# Exploring a minibinder interface with acetolactate synthase small subunit

The target is the acetolactate synthase small subunit from Bacilli.

Target sequence: MQQHTISVLVNDQPGVLTRVATLFGQRGFNIDSITVGGTEEQGLSRMIISTGGDDRQINQLMKQLHKLIDVISVTNLSENPFVSRELALIKVTASPSQLAELNGIVEPFRAAIVDVGPSSLIVQVTGDTEKIDALLVLLQSYGVIELTRTGSVAMARSIVPVTAAATV

Starting minibinder: SDDFSEERLERLKEWFEEVMEHFEEKIERLEERLDDEEDEEALERAKSILEKVREVFKEMLENPEEFREILRQFRNQ

Predicted complex (target, then binder):
Amino acid sequence: MQQHTISVLVNDQPGVLTRVATLFGQRGFNIDSITVGGTEEQGLSRMIISTGGDDRQINQLMKQLHKLIDVISVTNLSENPFVSRELALIKVTASPSQLAELNGIVEPFRAAIVDVGPSSLIVQVTGDTEKIDALLVLLQSYGVIELTRTGSVAMARSIVPVTAAATV
Amino acid sequence: SDDFSEERLERLKEWFEEVMEHFEEKIERLEERLDDEEDEEALERAKSILEKVREVFKEMLENPEEFREILRQFRNQ
């Protein structure tokens, strides 16, 4: 079972998110994440949906999404190179004496400590799923008290004639 | 799924290798510049952090299923 990142461009009308999510549920697709936001055009919204399934199942889902009245386009970003970014806030157990150590740990992730309390702190990190997962695994040794993730925003990479850009 | 877990674990290893390299380079630079107590404290912190990262990486190599379970937990939010 493969992970797919689906981009759905919609008219920003009441009920469109519900109809999209209902279709995923009716077909038995688990939504691992969904991020909805505005686009470069007024009145349009873009949904970035992460879900698992084989290629046949995903192609059928995409055809059914296209049939929804407010759906303008459906793209499987996973078929071509794409950029994906997510923000996470991670609250970890920490004493004040560990602040310098934790600043050091988050540095190579270009993450930042955004809140410091008497027995915990909050780390902000932006990146792809693997970057955030690596930081979470490392921070687990302190104890992750609370995690909130936005879900990914994503778009297809620019076409390059000779070599693909590195992804990091 | 097994494909998801294996691919993610491999990319996770690549991240840890980059982090270890970062601290190895930082330690080398700090050892060349030791002039005062703040430099010594920074060096000791960098060494402590590198040891922690190496320990997590070693456990990942030795116990990959435990780490696949951790990744699944973070995925199902």
């Amino acid at each position: 079972m493969q992970q797919h990142t689906i981009s759905v461009l919609v008219n920003d009308q009441p009920g469109v998110l519900t109809r999209v999510a209902t279709l995923f549920g009716q077909r038995g697709f688990n939504i691992d994440s969904i991020t909805v936001g505005g686009t470069e055009e007024q009145g349009l919204s873009r949904m970035i949906i992460s879900t698992g399934g084989d290629d046949r199942q995903i192609n059928q889902l995409m055809k059914q999404l296209h049939k929804l009245i407010d759906v303008i386009s459906v793209t499987n970003l996973s078929e071509n190179p794409f950029v994906s970014r997510e923000l996470a806030l991670i609250k970890v157990t920490a004493s004040p004496s560990q602040l310098a150590e934790l600043n050091g740990i988050v540095e190579p992730f270009r993450a930042a400590i955004v809140d410091v309390g008497p027995s915990s702190l909050i780390v902000q990190v932006t990146g792809d799923t693997e970057k955030i997962d690596a930081l979470l695994v490392l921070l687990q040794s302190y104890g992750v008290i609370e995690l909130t993730r936005t879900g990914s925003v994503a778009m297809a990479r620019s076409i390059v004639p000779v070599t693909a850009a590195a992804t990091v | 799924s097994d494909d998801f877990s294996e691919e993610r674990l491999e990319r996770l290893k690549e991240w840890f290798e980059e982090v270890m390299e970062h601290f190895e380079e930082k330690i080398e630079r700090l050892e060349e510049r030791l002039d005062d107590e703040e430099d010594e404290e920074a060096l000791e912190r960098a060494k402590s952090i590198l040891e922690k990262v190496r320990e997590v990486f070693k456990e990942m190599l030795e116990n990959p299923e435990e780490f696949r379970e951790i990744l699944r937990q973070f995925r199902n939010q």

All structures and effects on binding described here come from computation, and none from experiment.

## The face of helix 1

What does W15E do to the starting binder, our first baseline? Trp15 lies against the target's Phe109, Glu130, Lys131 and Ala134.

Prediction: Affinity is expected to stay about the same, so the baseline stands. Glu15 still touches the target's Glu130 and Ala134, but sits near its similarly charged Asp128, and the binder's Val19 loses contact with Pro108. Despite its broad footprint, the indole ring appears dispensable.

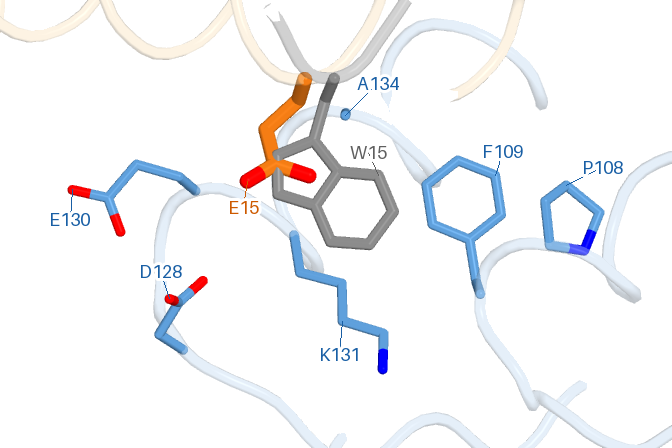
W15E near the target's Phe109, Asp128, Glu130, Lys131 and Ala134, with the old side chain gray, the new one orange and target residues blue. Each close-up shows one of several predicted models, with close polar atoms joined by dashes; the text goes by what most predictions agree on, which may be fewer bonds.

How does H22I fare? Farther along helix 1, His22 rests on the target's Pro108.

Prediction: This change is expected to reduce affinity and is dropped. Ile22 touches the same proline, so the contacts offer no explanation. A flat ring may simply fit against proline better than a branched chain does.

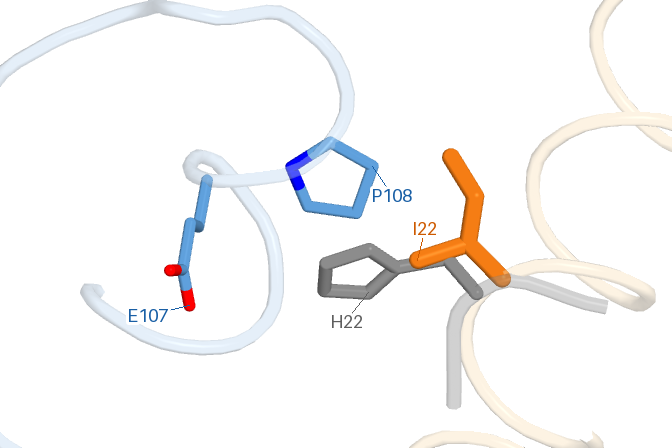
H22I beside the target's Glu107 and Pro108.

What about L12N+F74L? Leu12 in helix 1 meets the target's Asp133 and Ala134, while Phe74 in helix 3 covers its Leu136, Gln140 and Leu147.

Prediction: A large reduction in affinity is expected, and neither change is kept. The mutant cannot be placed reliably on the target. Making one hydrophobic contact polar while shrinking another probably removes too much packing, though either change could dominate.

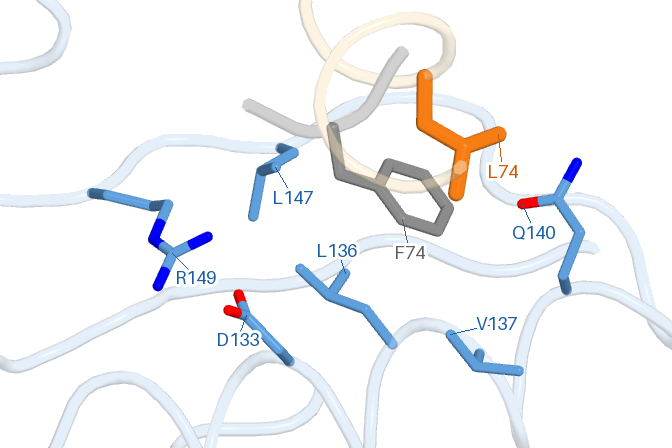
F74L with the target's Asp133, Leu136, Val137, Gln140, Leu147 and Arg149.

And L12P on its own? It replaces the same leucine over the target's Asp133 and Ala134.

Prediction: The mutant is expected to reduce affinity sharply and is discarded. Pro12 has no stable contact with the target, and the binder shifts. Its Arg8 and Arg11 lose their salt bridges to the target's Asp133 and Glu130, while its Lys13 picks up Glu130 and its Val56 meets Ala134. Proline lacks a backbone hydrogen bond donor, so it likely distorts helix 1.

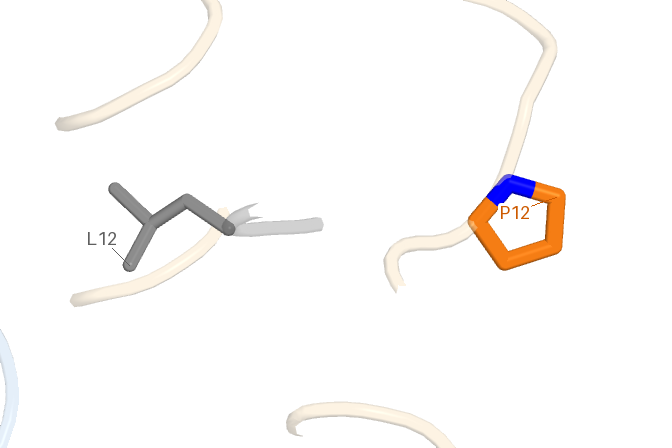
L12P, with the old binder laid onto the new pose.

## Helix 2 and the chain ends

What happens with K52M? Lys52, in the binder's helix 2, leans on the target's Tyr142.

Prediction: Little change in affinity is expected, and lysine stays. Met52 turns to the target's Ile105 instead. One contact seems to substitute for the other, and the positive charge appears unnecessary.

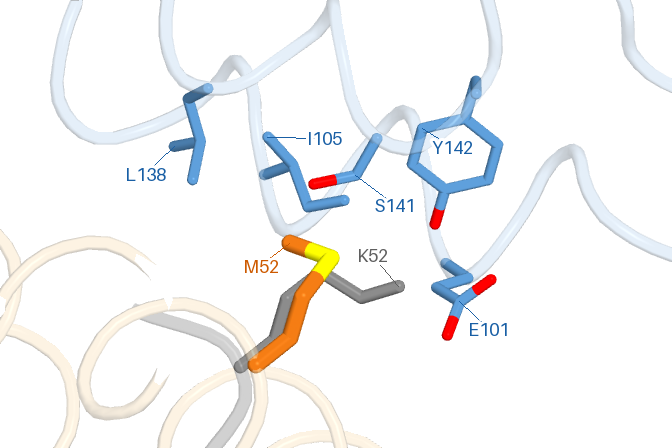
K52M among the target's Glu101, Ile105, Leu138, Ser141 and Tyr142.

How does W15A+V56T compare? Trp15 spans the target's Phe109, Glu130, Lys131 and Ala134, whereas Val56 in helix 2 only grazes its Val137 and Leu138.

Prediction: The pair is expected to reduce affinity and is set aside. Ala15 hardly reaches the target's Glu130 and Ala134, Thr56 settles against its Leu138, and the binder's Lys52 leaves Tyr142. Since glutamate is tolerated at position 15, alanine may be too short, but a polar threonine beside leucine could also be responsible.

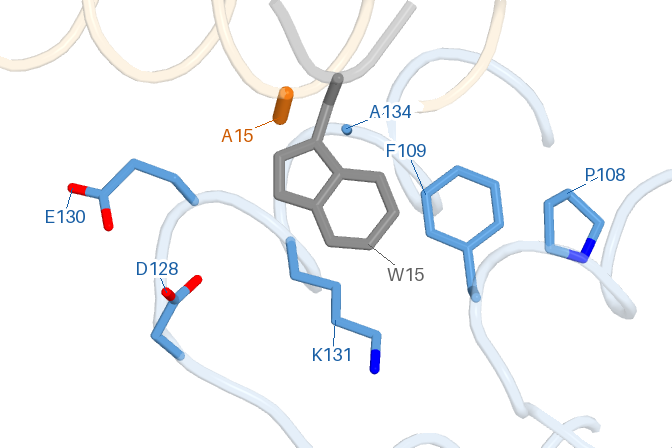
W15A facing the target's Phe109, Glu130, Lys131 and Ala134.

Does D3E+Q77D matter? Neither Asp3, at the start of helix 1, nor Gln77, at the binder's C terminus, consistently touches the target.

Prediction: Expected affinity is essentially unchanged, as is the baseline. Glu3 remains free of lasting contacts, and Asp77 lands near the target's Asp32. Any repulsion is probably softened by water at this chain end.

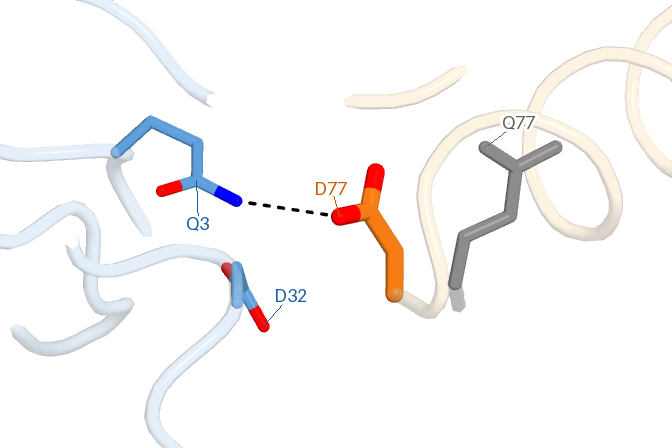
Q77D near the target's Gln3 and Asp32, with the old binder laid onto the new pose.

## The Ala134 patch and the interface rim

What comes of L12V+S48R? Leu12 sits on the target's Asp133 and Ala134, while Ser48 in helix 2 has no persistent partner on the target.

Prediction: Together they are expected to enhance affinity, and this mutant becomes the baseline. Val12 keeps both contacts, Arg48 has no lasting one in this model, and the binder's Arg8 approaches the target's Arg149, a like charge. None of that clearly explains the gain. Valine may fit more snugly, or arginine may complement the acidic surface nearby.

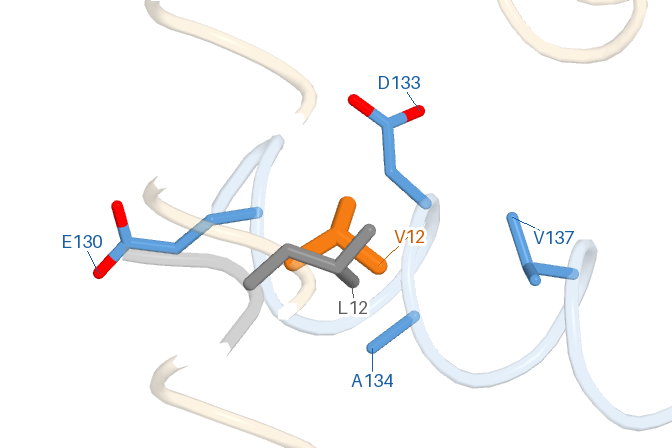
L12V against the target's Glu130, Asp133, Ala134 and Val137.

Where does F4L+K52Q lead? Phe4 in helix 1 touches the target's Gln3, and in this baseline Lys52 contacts both Ile105 and Tyr142 of the target.

Prediction: Affinity is expected to hold steady, so the pair is not adopted. Leu4 meets the target's Gln2 and Gln3, Gln52 hydrogen bonds to its Ser141 and Tyr142, and the binder's Arg48 forms a salt bridge with Glu101. Such polar contacts may do little more than replace bonds to water.

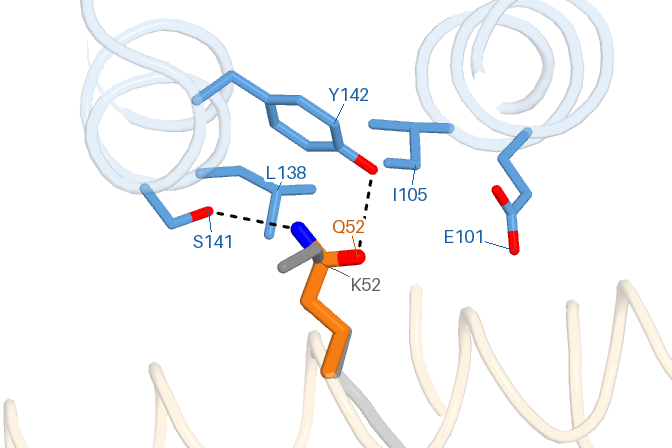
K52Q with the target's Glu101, Ile105, Leu138, Ser141 and Tyr142.

What is the effect of V12E+N76W? Val12 covers the target's Asp133 and Ala134, and Asn76, in the binder's tail, lies against its Arg149.

Prediction: These changes are expected to reduce affinity greatly, and both are abandoned. Glu12 presses against the target's Glu130, Asp133 and Ala134, while Trp76 just brushes its Asp32. Forcing a carboxylate next to Asp133 is a plausible cause, although the tryptophan's share cannot be separated.

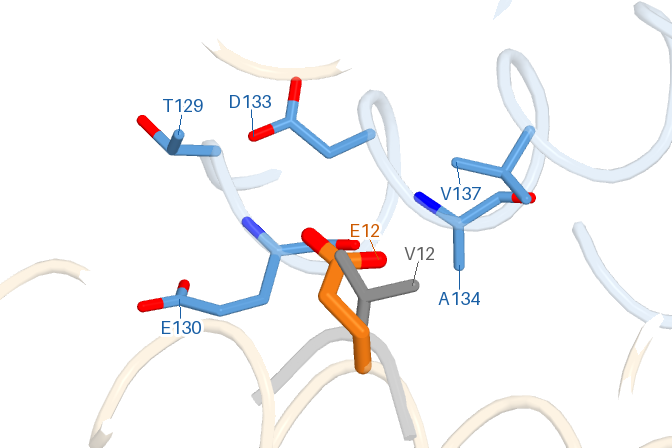
V12E beside the target's Glu130, Asp133, Ala134 and Val137.

## Helix 3 and the neighboring hydrophobic surface

How does F4L+I70L perform? Phe4 contacts the target's Gln3, and Ile70 in helix 3 skims its Gln140.

Prediction: Enhanced affinity is expected, and both changes enter the baseline. Leu4 only brushes Gln3, but Leu70 now rests properly on Gln140. The binder's Arg75 reaches the target's Thr129, close to its positive Arg149, while the binder's Arg8 moves away from Asp133 and Arg149. Leucine's shape may seat helix 3 better, though neither change is tested alone.

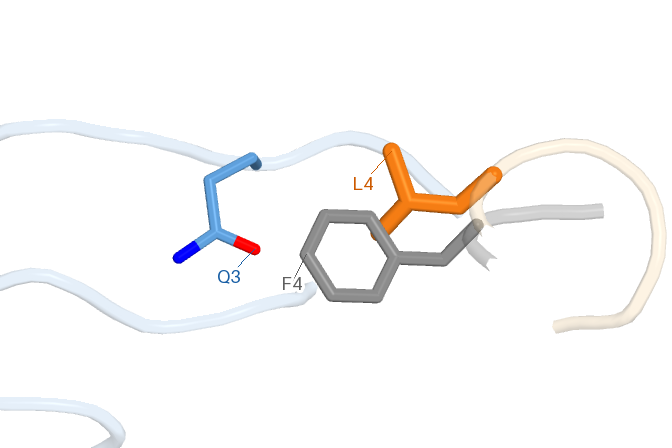
F4L next to the target's Gln3.

What does K52F do? In the current baseline, Lys52 touches the target's Tyr142.

Prediction: No appreciable shift in affinity is expected, and the change is left out. Phe52 contacts the target's Ile105, Leu138 and Ser141. The binder's Val56 gains Leu138, while its Ile49 loses Glu101, so the packing may be rearranged more than improved.

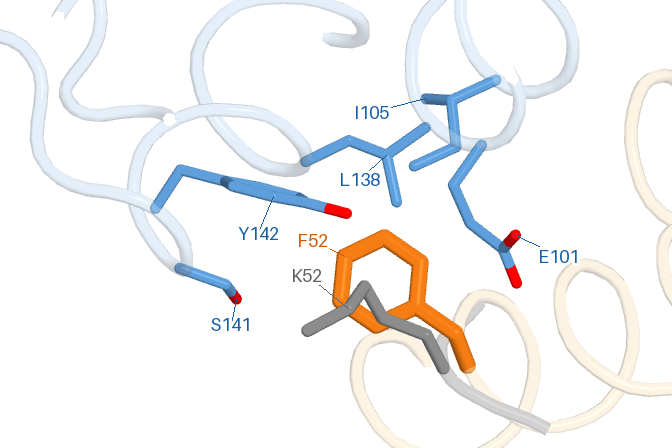
K52F among the target's Glu101, Ile105, Leu138, Ser141 and Tyr142.

What follows from F23I+F67L? Phe23 in helix 1 lies on the target's Pro108, and Phe67 in helix 3 on its Val137.

Prediction: Expected affinity falls steeply, so both phenylalanines remain. No dependable bound arrangement emerges for this mutant. The smaller side chains could leave gaps at the interface or loosen the binder's own core, and the pair does not reveal which ring matters more.

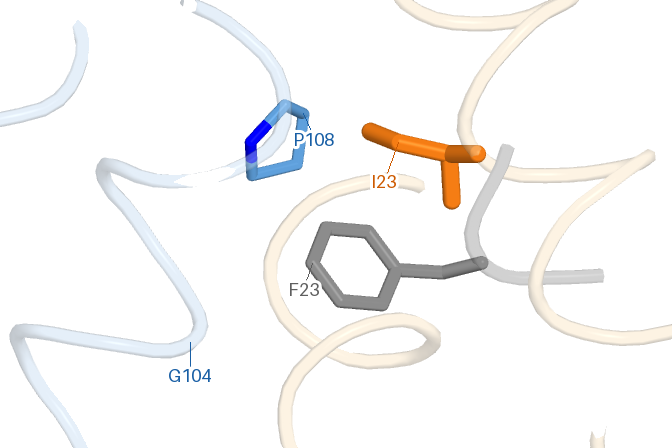
F23I near the target's Gly104 and Pro108.

How about W15Q+V56I? Trp15 contacts the target's Phe109, Glu130, Lys131 and Ala134, while Val56 lightly touches its Val137, Leu138 and Ser141.

Prediction: This mutant is expected to leave affinity roughly where it is, and the baseline holds. Gln15 retains all those partners except Phe109, Ile56 nestles against Leu138, and the binder's Ile49 loses the target's Glu101. As with glutamate, a fairly long side chain seems sufficient at position 15.

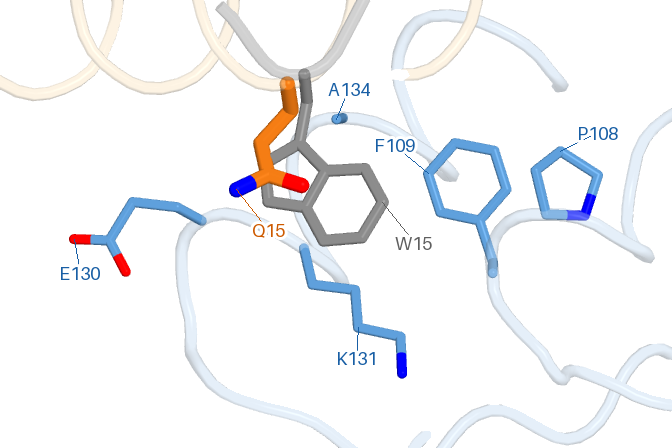
W15Q with the target's Phe109, Glu130, Lys131 and Ala134.

## Around Asp133, Leu138 and the binder's termini

Does L71I make a difference? Leu71 in helix 3 sits against the target's Asp133.

Prediction: The change is expected to enhance affinity and is carried forward. Ile71 keeps the same partner, while the binder's Arg75 gains a salt bridge to the target's Glu130 and its Trp15 loses contact with that glutamate. Branching nearer the backbone may adjust helix 3 enough to favor the new charge pair.

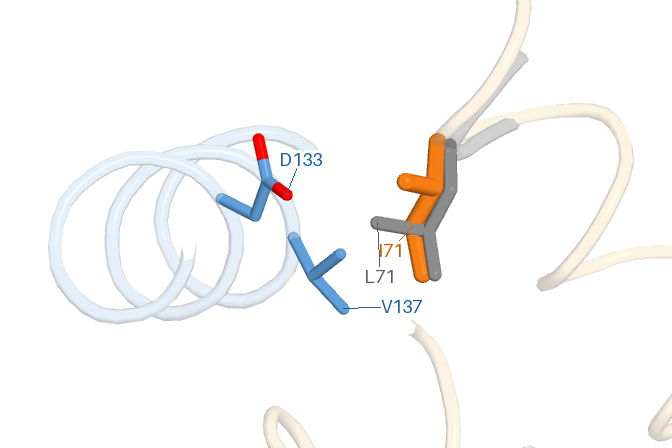
L71I beside the target's Asp133 and Val137.

What does K52F do with Ile71 in place? Lys52 still leans on the target's Tyr142.

Prediction: Once again, affinity is expected to be similar, and lysine is retained. Phe52 now reaches the target's Ile105, Leu138, Ser141 and Tyr142, and the binder's Val56 gains Leu138. A wider footprint here apparently adds little.

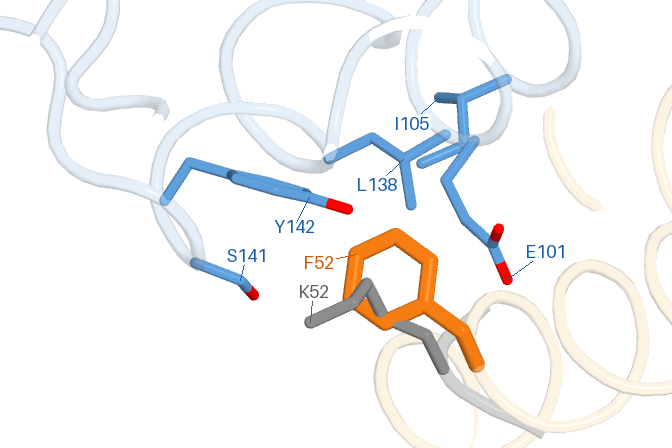
K52F with the target's Ile105, Leu138, Ser141 and Tyr142.

What results from L4H+V53W? Leu4 rests on the target's Gln3, and Val53 in helix 2 on its Leu138.

Prediction: A severe reduction in affinity is expected, and the mutant is rejected. His4 touches the target's Gln2 and Gln3, hydrogen bonding to the latter's backbone, and Trp53 contacts its Phe109 and Leu138. Among other shifts, the binder's Arg8 loses its hydrogen bond to Gln3 and its Ile49 leaves Glu101. Tryptophan may crowd a space sized for valine, though histidine could contribute.

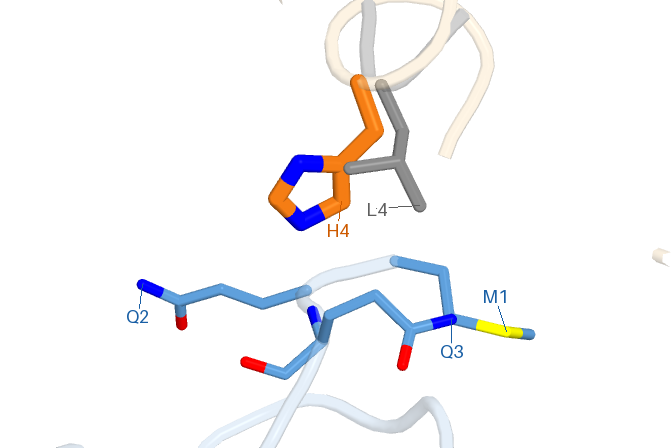
L4H near the target's Met1, Gln2 and Gln3.

And N76Q? In this baseline, Asn76 in the binder's tail has no lasting target contact.

Prediction: The expected effect on affinity is negligible, so asparagine stays. Gln76 also finds no regular partner, although the binder's Arg8 forms a salt bridge with the target's Asp32. Lengthening a free amide probably matters little.

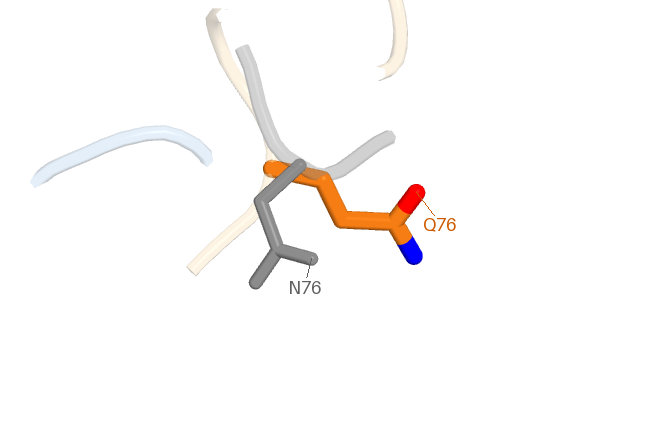
Close-up of N76Q.

## What this target wants from a binder

The best design carries F4L+L12V+S48R+I70L+L71I. It has a confidently modelled interface and is expected to enhance affinity substantially over the starting binder.

Final sequence: SDDLSEERLERVKEWFEEVMEHFEEKIERLEERLDDEEDEEALERAKRILEKVREVFKEMLENPEEFRELIRQFRNQ

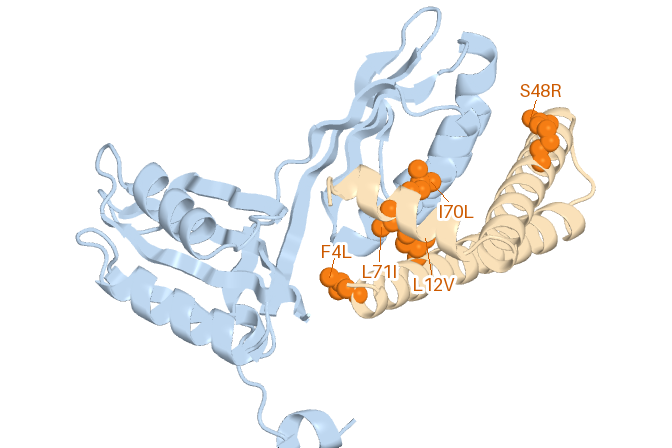
The whole final complex, with the target pale blue, the binder pale orange and side chains that differ from the start as orange spheres.

The predictions favor hydrophobic coverage of the target's helices. The binder's Val12, Phe16, Val53 and Phe67 cover the target's Ala134, Val137 and Leu138, while its Val19, His22 and Phe23 gather around Pro108 and its Ile49 meets Gly104 and Ile105. In helix 3, the favored design places Leu70 on the target's Gln140, Ile71 on Asp133, and Phe74 across Leu136, Val144 and Leu147. Positions 16, 19 and 49 are never varied, so their role rests on modelled contacts alone.

Around this patch, the models pair positive side chains with the target's acids: Arg11 with Glu130, Lys26 with Glu107, Arg48 with Glu101, and Arg75 with Glu130 and Asp133. Binder position 52 accepts varied chemistry without predicted gain, and position 15 tolerates glutamate or, alongside Ile56, glutamine.

The predictions argue against proline at binder position 12 and isoleucine at 22. Paired changes also counsel caution with polar or acidic residues at 12, alanine at 15 with threonine at 56, great bulk at 53, and shrinking the phenylalanines at 23, 67 and 74. Overall, they favor subtle changes in hydrophobic shape that preserve those aromatic contacts.